# An antibody Fv against a PqqD family protein

The starting design was an antibody Fv modelled against a PqqD family protein from Sphingomonadaceae. All structures and binding outcomes described here were computed, and none was measured.

Target sequence: MAGSQAIGCTMPLTLGSPVEGASRPSFHASLDGQAAIVELDSGAVFRLAKQATPGEIAEVLQSKREEIEDAATRLAGDGFITHRDGGVEILITALDL

Starting design: VH: EVQLVQSGAEVKKPGSSVKVSCKASGYTFNKYIISWVRQAPGQGLEWMGEIIPLLGTAYYAQKFQGRVTITADESTSTAYMELSSLRSEDTAVYYCARLLLDEDDDTDYWGQGTLVTVSS VL: NFMLTQPHSVSESPGKTVTISCTRSSGKIGPKDFQWYQQRPGSAPTTVIYRDNKRPSGVPDRFSGSIDSSSNSASLTISGLKTEDEADYYCQSLDRPHSNKVFGGGTKLTVL

Here is the predicted structure of the unmutated complex.
Amino acid sequence: MAGSQAIGCTMPLTLGSPVEGASRPSFHASLDGQAAIVELDSGAVFRLAKQATPGEIAEVLQSKREEIEDAATRLAGDGFITHRDGGVEILITALDL
Amino acid sequence: EVQLVQSGAEVKKPGSSVKVSCKASGYTFNKYIISWVRQAPGQGLEWMGEIIPLLGTAYYAQKFQGRVTITADESTSTAYMELSSLRSEDTAVYYCARLLLDEDDDTDYWGQGTLVTVSS
Amino acid sequence: NFMLTQPHSVSESPGKTVTISCTRSSGKIGPKDFQWYQQRPGSAPTTVIYRDNKRPSGVPDRFSGSIDSSSNSASLTISGLKTEDEADYYCQSLDRPHSNKVFGGGTKLTVL
């Protein structure tokens, strides 16, 4: 990346593996080296996995990782982060996709 | 034609429970969110929660956590909302709705409402 | 937790323009967070604006929505008022930390 604009950028959000046993479909993530959780509300799941069967939901969401990561990065950059015990959470809604 | 048809009005005593049904037709039931919104007489709207029938997982407003259960039966295309430990302030019209969430060409769809009266 | 504050009532003459405000008490308004619902007497609500400024199919273009980030508020504007616009109007926004949908208290619009 050329130019001074790259110097002021926060590190992008890096999406990790799915969170096992979560009440909402969720992914582990790293935001500027800090532990984060990216959650999908019912609208987001609906939009990303509308064509999936019940058994395919997790796999379809995995196939949409780039879209999830992009939305989470925008939300984090705009300050829509919730601070919780030991980390941060980012909630993605249908409106963010 | 998309339709949401709700069960009839109910009169309940305090401390009891009510279960309102919402039968959907005219669309693929398990692929759309059903939301529940109530309105006390002369008052505004209050979101209670929602369900994605495809996942079977419901989400609730914090105020109702522990008292409300939202379920869906895909075989009958029917959603249900059950509110327990009823109090007089739970007297309201209860609506189910398929709310507008996306930039599609469509609109939202609401049931006709179910009046639940809680009186001693 | 936050509140959405709307005026209790507004009135205006047919053909004129009215603006209904909706102020969020705390927390920044997120992108595309606001919906507006119309409820005529005896009927279920219907959406007239979603995602801040979009109209569902069948809603005339005289209905418009806007956001003012500096006042942390949303506005519904209805131009060319008709007597059929007489209704209650509710704004709604997302409480992201609690994954909750919050409605304003409602505004009764009277068309004189």

Numbering is sequential along each chain, and binder residues are labelled heavy or light.

Heavy I33, E50, I52 and Y59 gathered around target S42, in a helix, while heavy L54 and L55 met target P54 and I57. Heavy D102 formed a salt bridge with target R47. Light K28 and P31 rested against target F80, and light R51 against target L95. In CDR-L3, light R96 hydrogen-bonded to the backbone of target L91 and paired with target D96, while light P97 met target T82 and R84.

1. Light K32→Y left predicted binding about the same. The lysine in CDR-L1 only grazed target L95, and so did the tyrosine, suggesting that the ring found little surface to cover. Heavy I33 lost its contact with target F46, and the starting design remained the baseline.

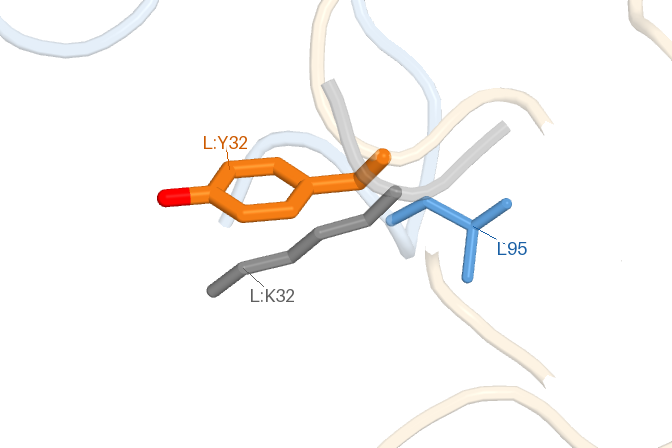
Light K32→Y near target L95, with the old side chain in gray, the new one in orange and target residues in blue. Dashes in these pictures mark polar contacts in a single prediction; some don't hold up in repeat predictions, and the text doesn't count them.

2. Heavy I33→H was computed to be strongly unfavorable. The isoleucine in CDR-H1 had lain against target S42 and F46, and a flat, polar imidazole may have suited that spot poorly. The mutant could not be placed reliably on the target, so its contacts were unknown.

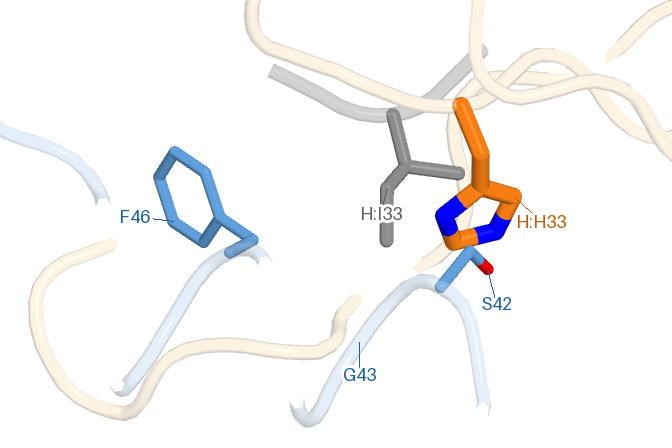
Heavy I33→H with target S42, G43 and F46.

3. With light R96→K, predicted binding was weaker. Arginine had engaged both the backbone of target L91 and the carboxylate of target D96. Lysine keeps the charge but lacks the broad guanidinium group that can serve several partners at once. That explanation remained tentative, because the mutant gave no dependable structure of the complex.

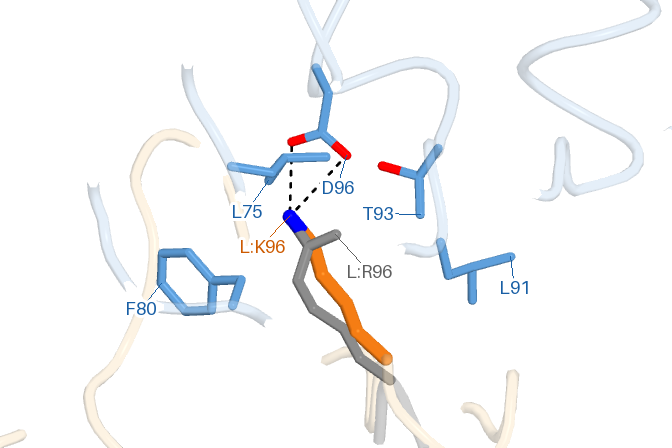
Light R96→K with target F80, L91 and D96.

4. Heavy L55→F and heavy Y59→D together were computed to be neutral. Phenylalanine kept leucine's contact with target I57 and added V45 and A49. Aspartate replaced tyrosine's packing with a salt bridge to target R24 and hydrogen bonds to S42. However, heavy I33 lost target S42 and F46, and heavy L54 lost target P54, which may have offset the gains. Neither mutation was kept.

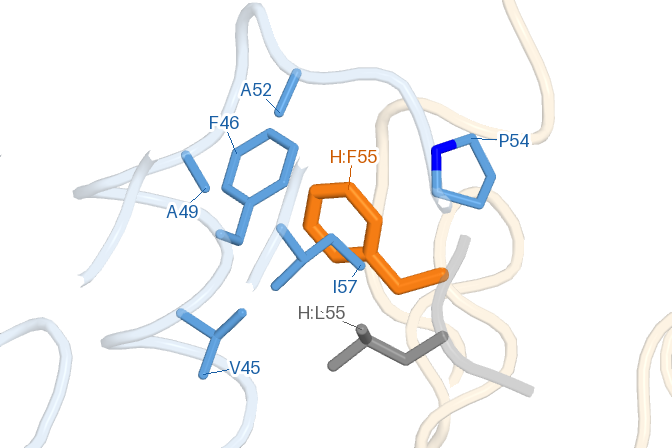
Heavy L55→F with target V45, A49 and I57.

5. Heavy D102→G made no appreciable difference to predicted binding and was set aside. Glycine gave up the packing and salt bridge with target R47, while heavy L101 gained a contact with target F46. Either that compensated, or the bridge was worth little, as is common when water competes for both charges.

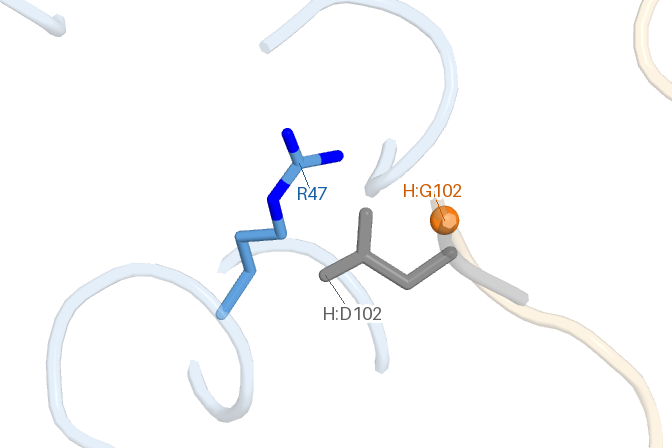
Heavy D102→G beside target R47.

6. Light D33→E with light P97→S was computed to be favorable, and the pair entered the baseline. Glutamate, like aspartate, only brushed target L95. Serine kept proline's backbone hydrogen bond to target R84 but lost its packing against T82. Heavy I33 and D102 also stopped packing against target F46 and R47, respectively. These contacts did not explain the gain, and this mutant could not separate the two mutations.

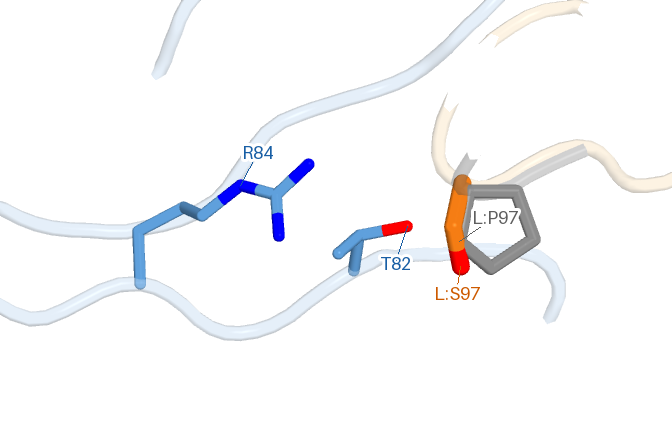
Light P97→S with target T82 and R84.

7. Light S99→A strengthened predicted binding and was carried forward. The serine had hydrogen-bonded to target R24 at the start, but in the current baseline it only skimmed R24 and L91. Alanine settled against target L91, plausibly because a methyl group suited that leucine better than an underused hydroxyl did.

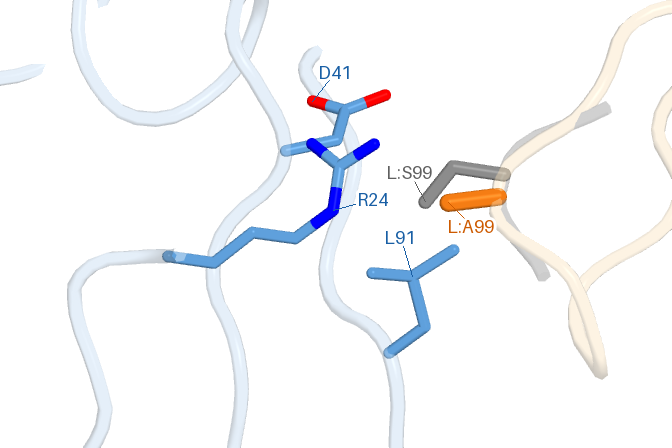
Light S99→A with target R24, D41 and L91.

8. After heavy D102→L, predicted binding was essentially unchanged, and the baseline stood. Leucine lay along target R47, which aspartate by now scarcely reached, but heavy I52 lost a contact with target F46. With aspartate, glycine and leucine faring alike, this CDR-H3 side chain appeared to matter little.

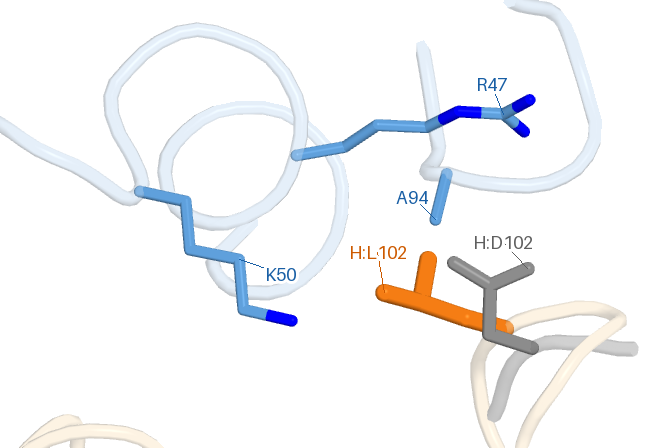
Heavy D102→L with target R47, K50 and A94.

9. Heavy I52→L made predicted binding much stronger and joined the baseline. Isoleucine had contacted target S42 and F46, whereas leucine met V45 and F46, two nonpolar helical residues. Moving the branch point one carbon outward probably gave a better fit to that patch. Elsewhere in CDR-H2, heavy L54 gained target T53, heavy L55 gained target P25, and heavy Y59 formed a hydrogen bond to the backbone of target S23, so the benefit may have been spread across the loop.

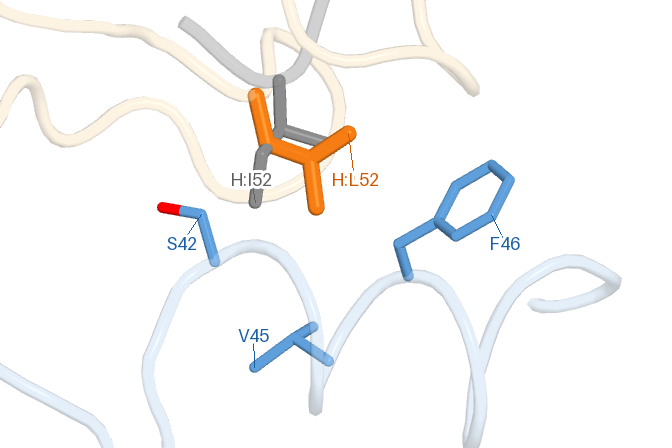
Heavy I52→L with target S42, V45 and F46.

10. Light S97→T was computed to be neutral and was not adopted. Both residues hydrogen-bonded to target R84 through the backbone, an interaction that needed no extra methyl group. Heavy L101 lost its contact with target F46 at no evident cost.

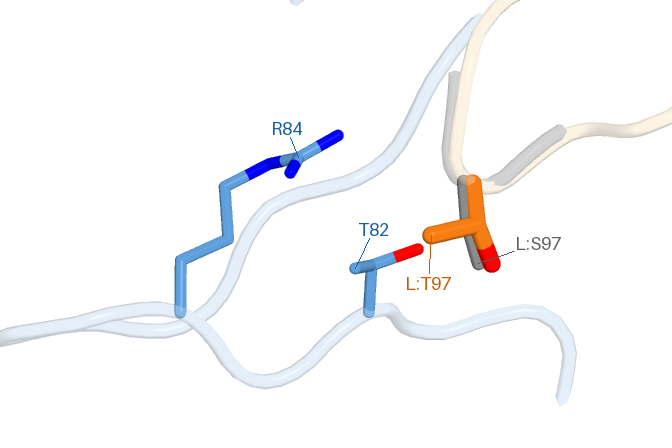
Light S97→T with target T82 and R84.

11. Heavy L52→S weakened predicted binding. The short, polar serine gave up target V45 and F46 and only grazed S42. Heavy L55, Y59 and L101 picked up contacts, while light R96 and A99 lost their packing against target F80 and L91, respectively. The result supported the idea that the helix needed a sizeable nonpolar partner here.

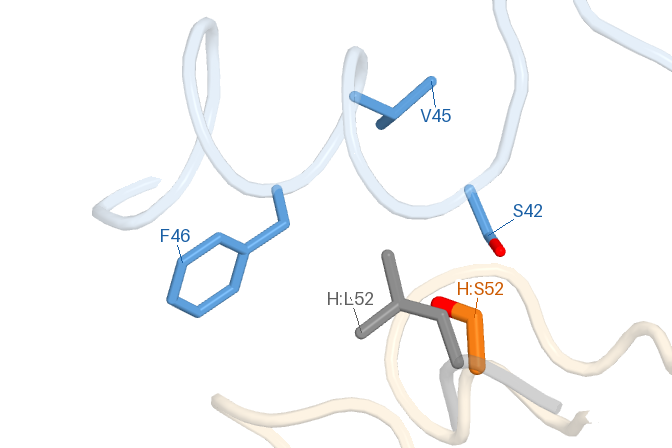
Heavy L52→S with target S42, V45 and F46.

12. Combining heavy K31→D and heavy I33→A was computed to be very unfavorable. Lysine's hydrogen bond to the backbone of target K50 gave way to an aspartate against target F46, probably a poor neighbor for a charge. Alanine hardly reached target S42, where isoleucine had rested. Among other shifts, heavy L52 and L101 both lost target F46. Either mutation could have been responsible, although the earlier histidine mutant had already shown heavy position 33 to be sensitive.

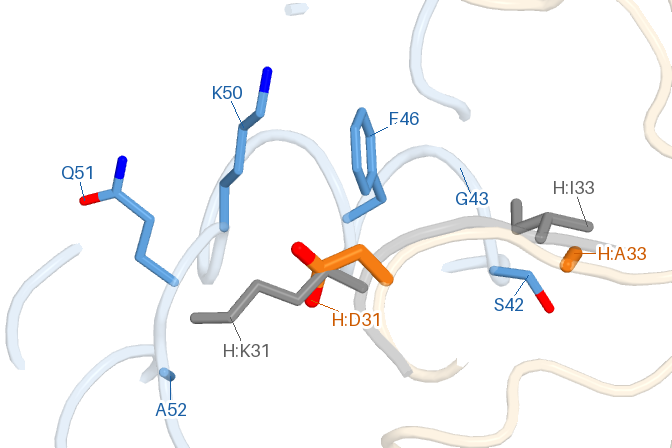
Heavy K31→D and heavy I33→A with target S42, F46 and K50.

13. Heavy L55→N with light G30→L gave much weaker predicted binding. Asparagine contacted target I57 in place of leucine's P25, and the new light-chain leucine lay against target F80, which glycine had only brushed. Heavy Y59 lost its hold on target S23, and light K28 lost its hydrogen bond to the backbone of target D78. Polarity in one loop or bulk in the other may have unsettled these neighbors, but the effects could not be separated.

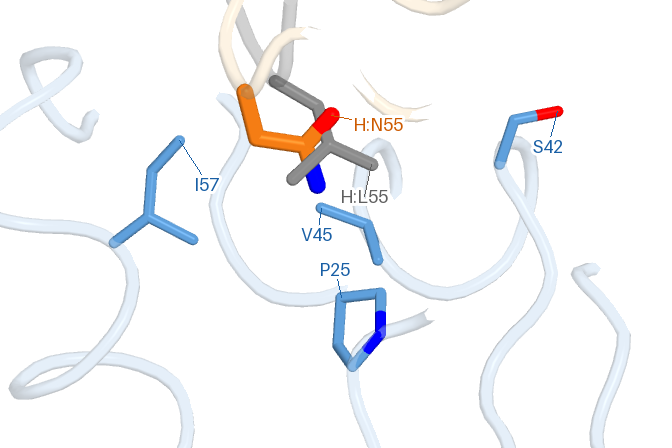
Heavy L55→N with target P25, V45 and I57.

14. Heavy L101→A was computed to be unfavorable. Leucine had spanned target F46 and A94, while alanine reached only F46. Packing was also lost between heavy Y59 and target S23, and between light L94 and target T93. A restored salt bridge from heavy D102 to target R47 apparently did not make up for the reduced coverage.

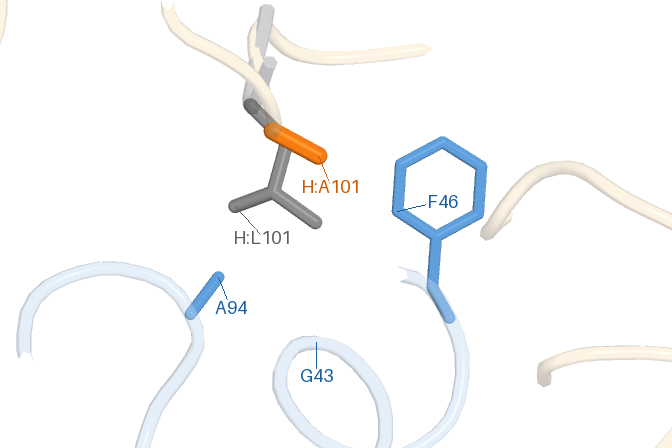
Heavy L101→A with target G43, F46 and A94.

15. With light N100→D, predicted binding held steady, and asparagine was retained. Neither residue made a lasting contact with the target, which probably explained why the added charge was tolerated. Light A99 lost its contact with target L91 without an apparent penalty.

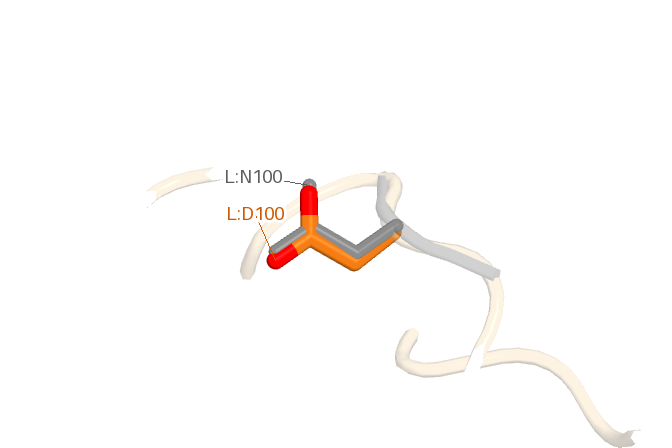
Light N100→D, with no target residue close enough to be drawn.

16. The reversion light S97→P was computed to be neutral, so serine stayed. Proline kept the backbone hydrogen bond to target R84 and regained T82, while light A99 lost target L91 and heavy E50 came near the like-charged target D41. This indifference hinted that light D33→E had contributed the gain in mutant 6, though the baseline had changed since then.

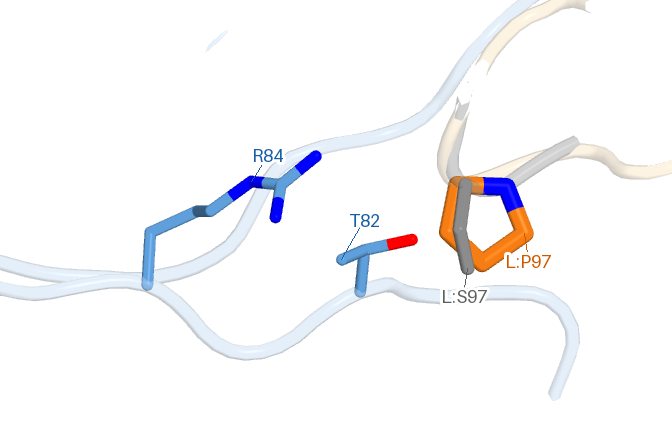
Light S97→P with target T82 and R84.

17. For heavy K31→T with light R96→W, predicted binding was far weaker. Lysine had bonded to the backbone of target K50, and arginine had engaged target F80, L91 and D96. No trustworthy bound arrangement emerged for the mutant. Tryptophan cannot form arginine's salt bridge, making it a plausible cause, but the threonine could have contributed too.

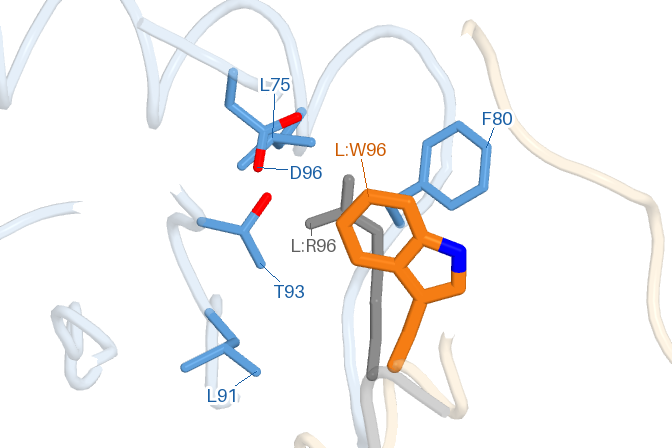
Light R96→W with target F80, L91 and D96.

The best design was mutant 9, which carried heavy I52→L and light D33→E, P97→S and S99→A. Its predicted binding was much stronger than that of the starting design, and its interface was modelled with confidence.

Final design: VH: EVQLVQSGAEVKKPGSSVKVSCKASGYTFNKYIISWVRQAPGQGLEWMGEILPLLGTAYYAQKFQGRVTITADESTSTAYMELSSLRSEDTAVYYCARLLLDEDDDTDYWGQGTLVTVSS VL: NFMLTQPHSVSESPGKTVTISCTRSSGKIGPKEFQWYQQRPGSAPTTVIYRDNKRPSGVPDRFSGSIDSSSNSASLTISGLKTEDEADYYCQSLDRSHANKVFGGGTKLTVL

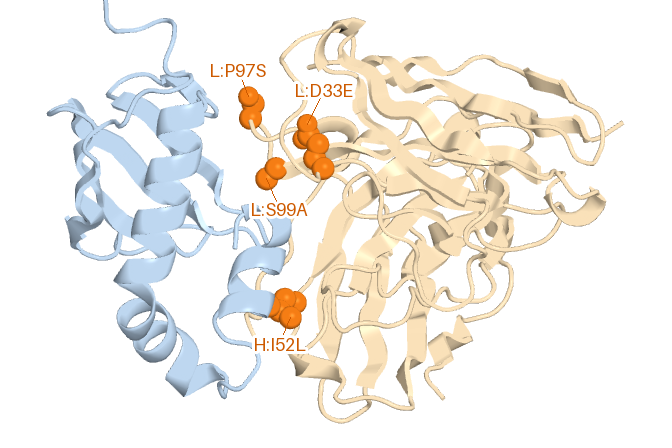
The whole final complex, with the target in pale blue, the binder in pale orange and the side chains that differ from the start as orange spheres.

The predictions favored well-fitted nonpolar side chains around target S42, V45 and F46: leucine at heavy 52, isoleucine at heavy 33, and leucine at heavy 101, which also reached target A94. On the light chain, they favored arginine at 96, facing target F80, L91 and D96, and alanine at 99, beside target L91. Glutamate at light 33 may have helped, although it was never tested alone.

Light 32, 97 and 100 and heavy 102 tolerated the substitutions tried, and extra contacts did not guarantee stronger predicted binding. The changes to avoid were making the nonpolar heavy-chain residues at the helix smaller or more polar, and replacing light R96, even with another positive residue.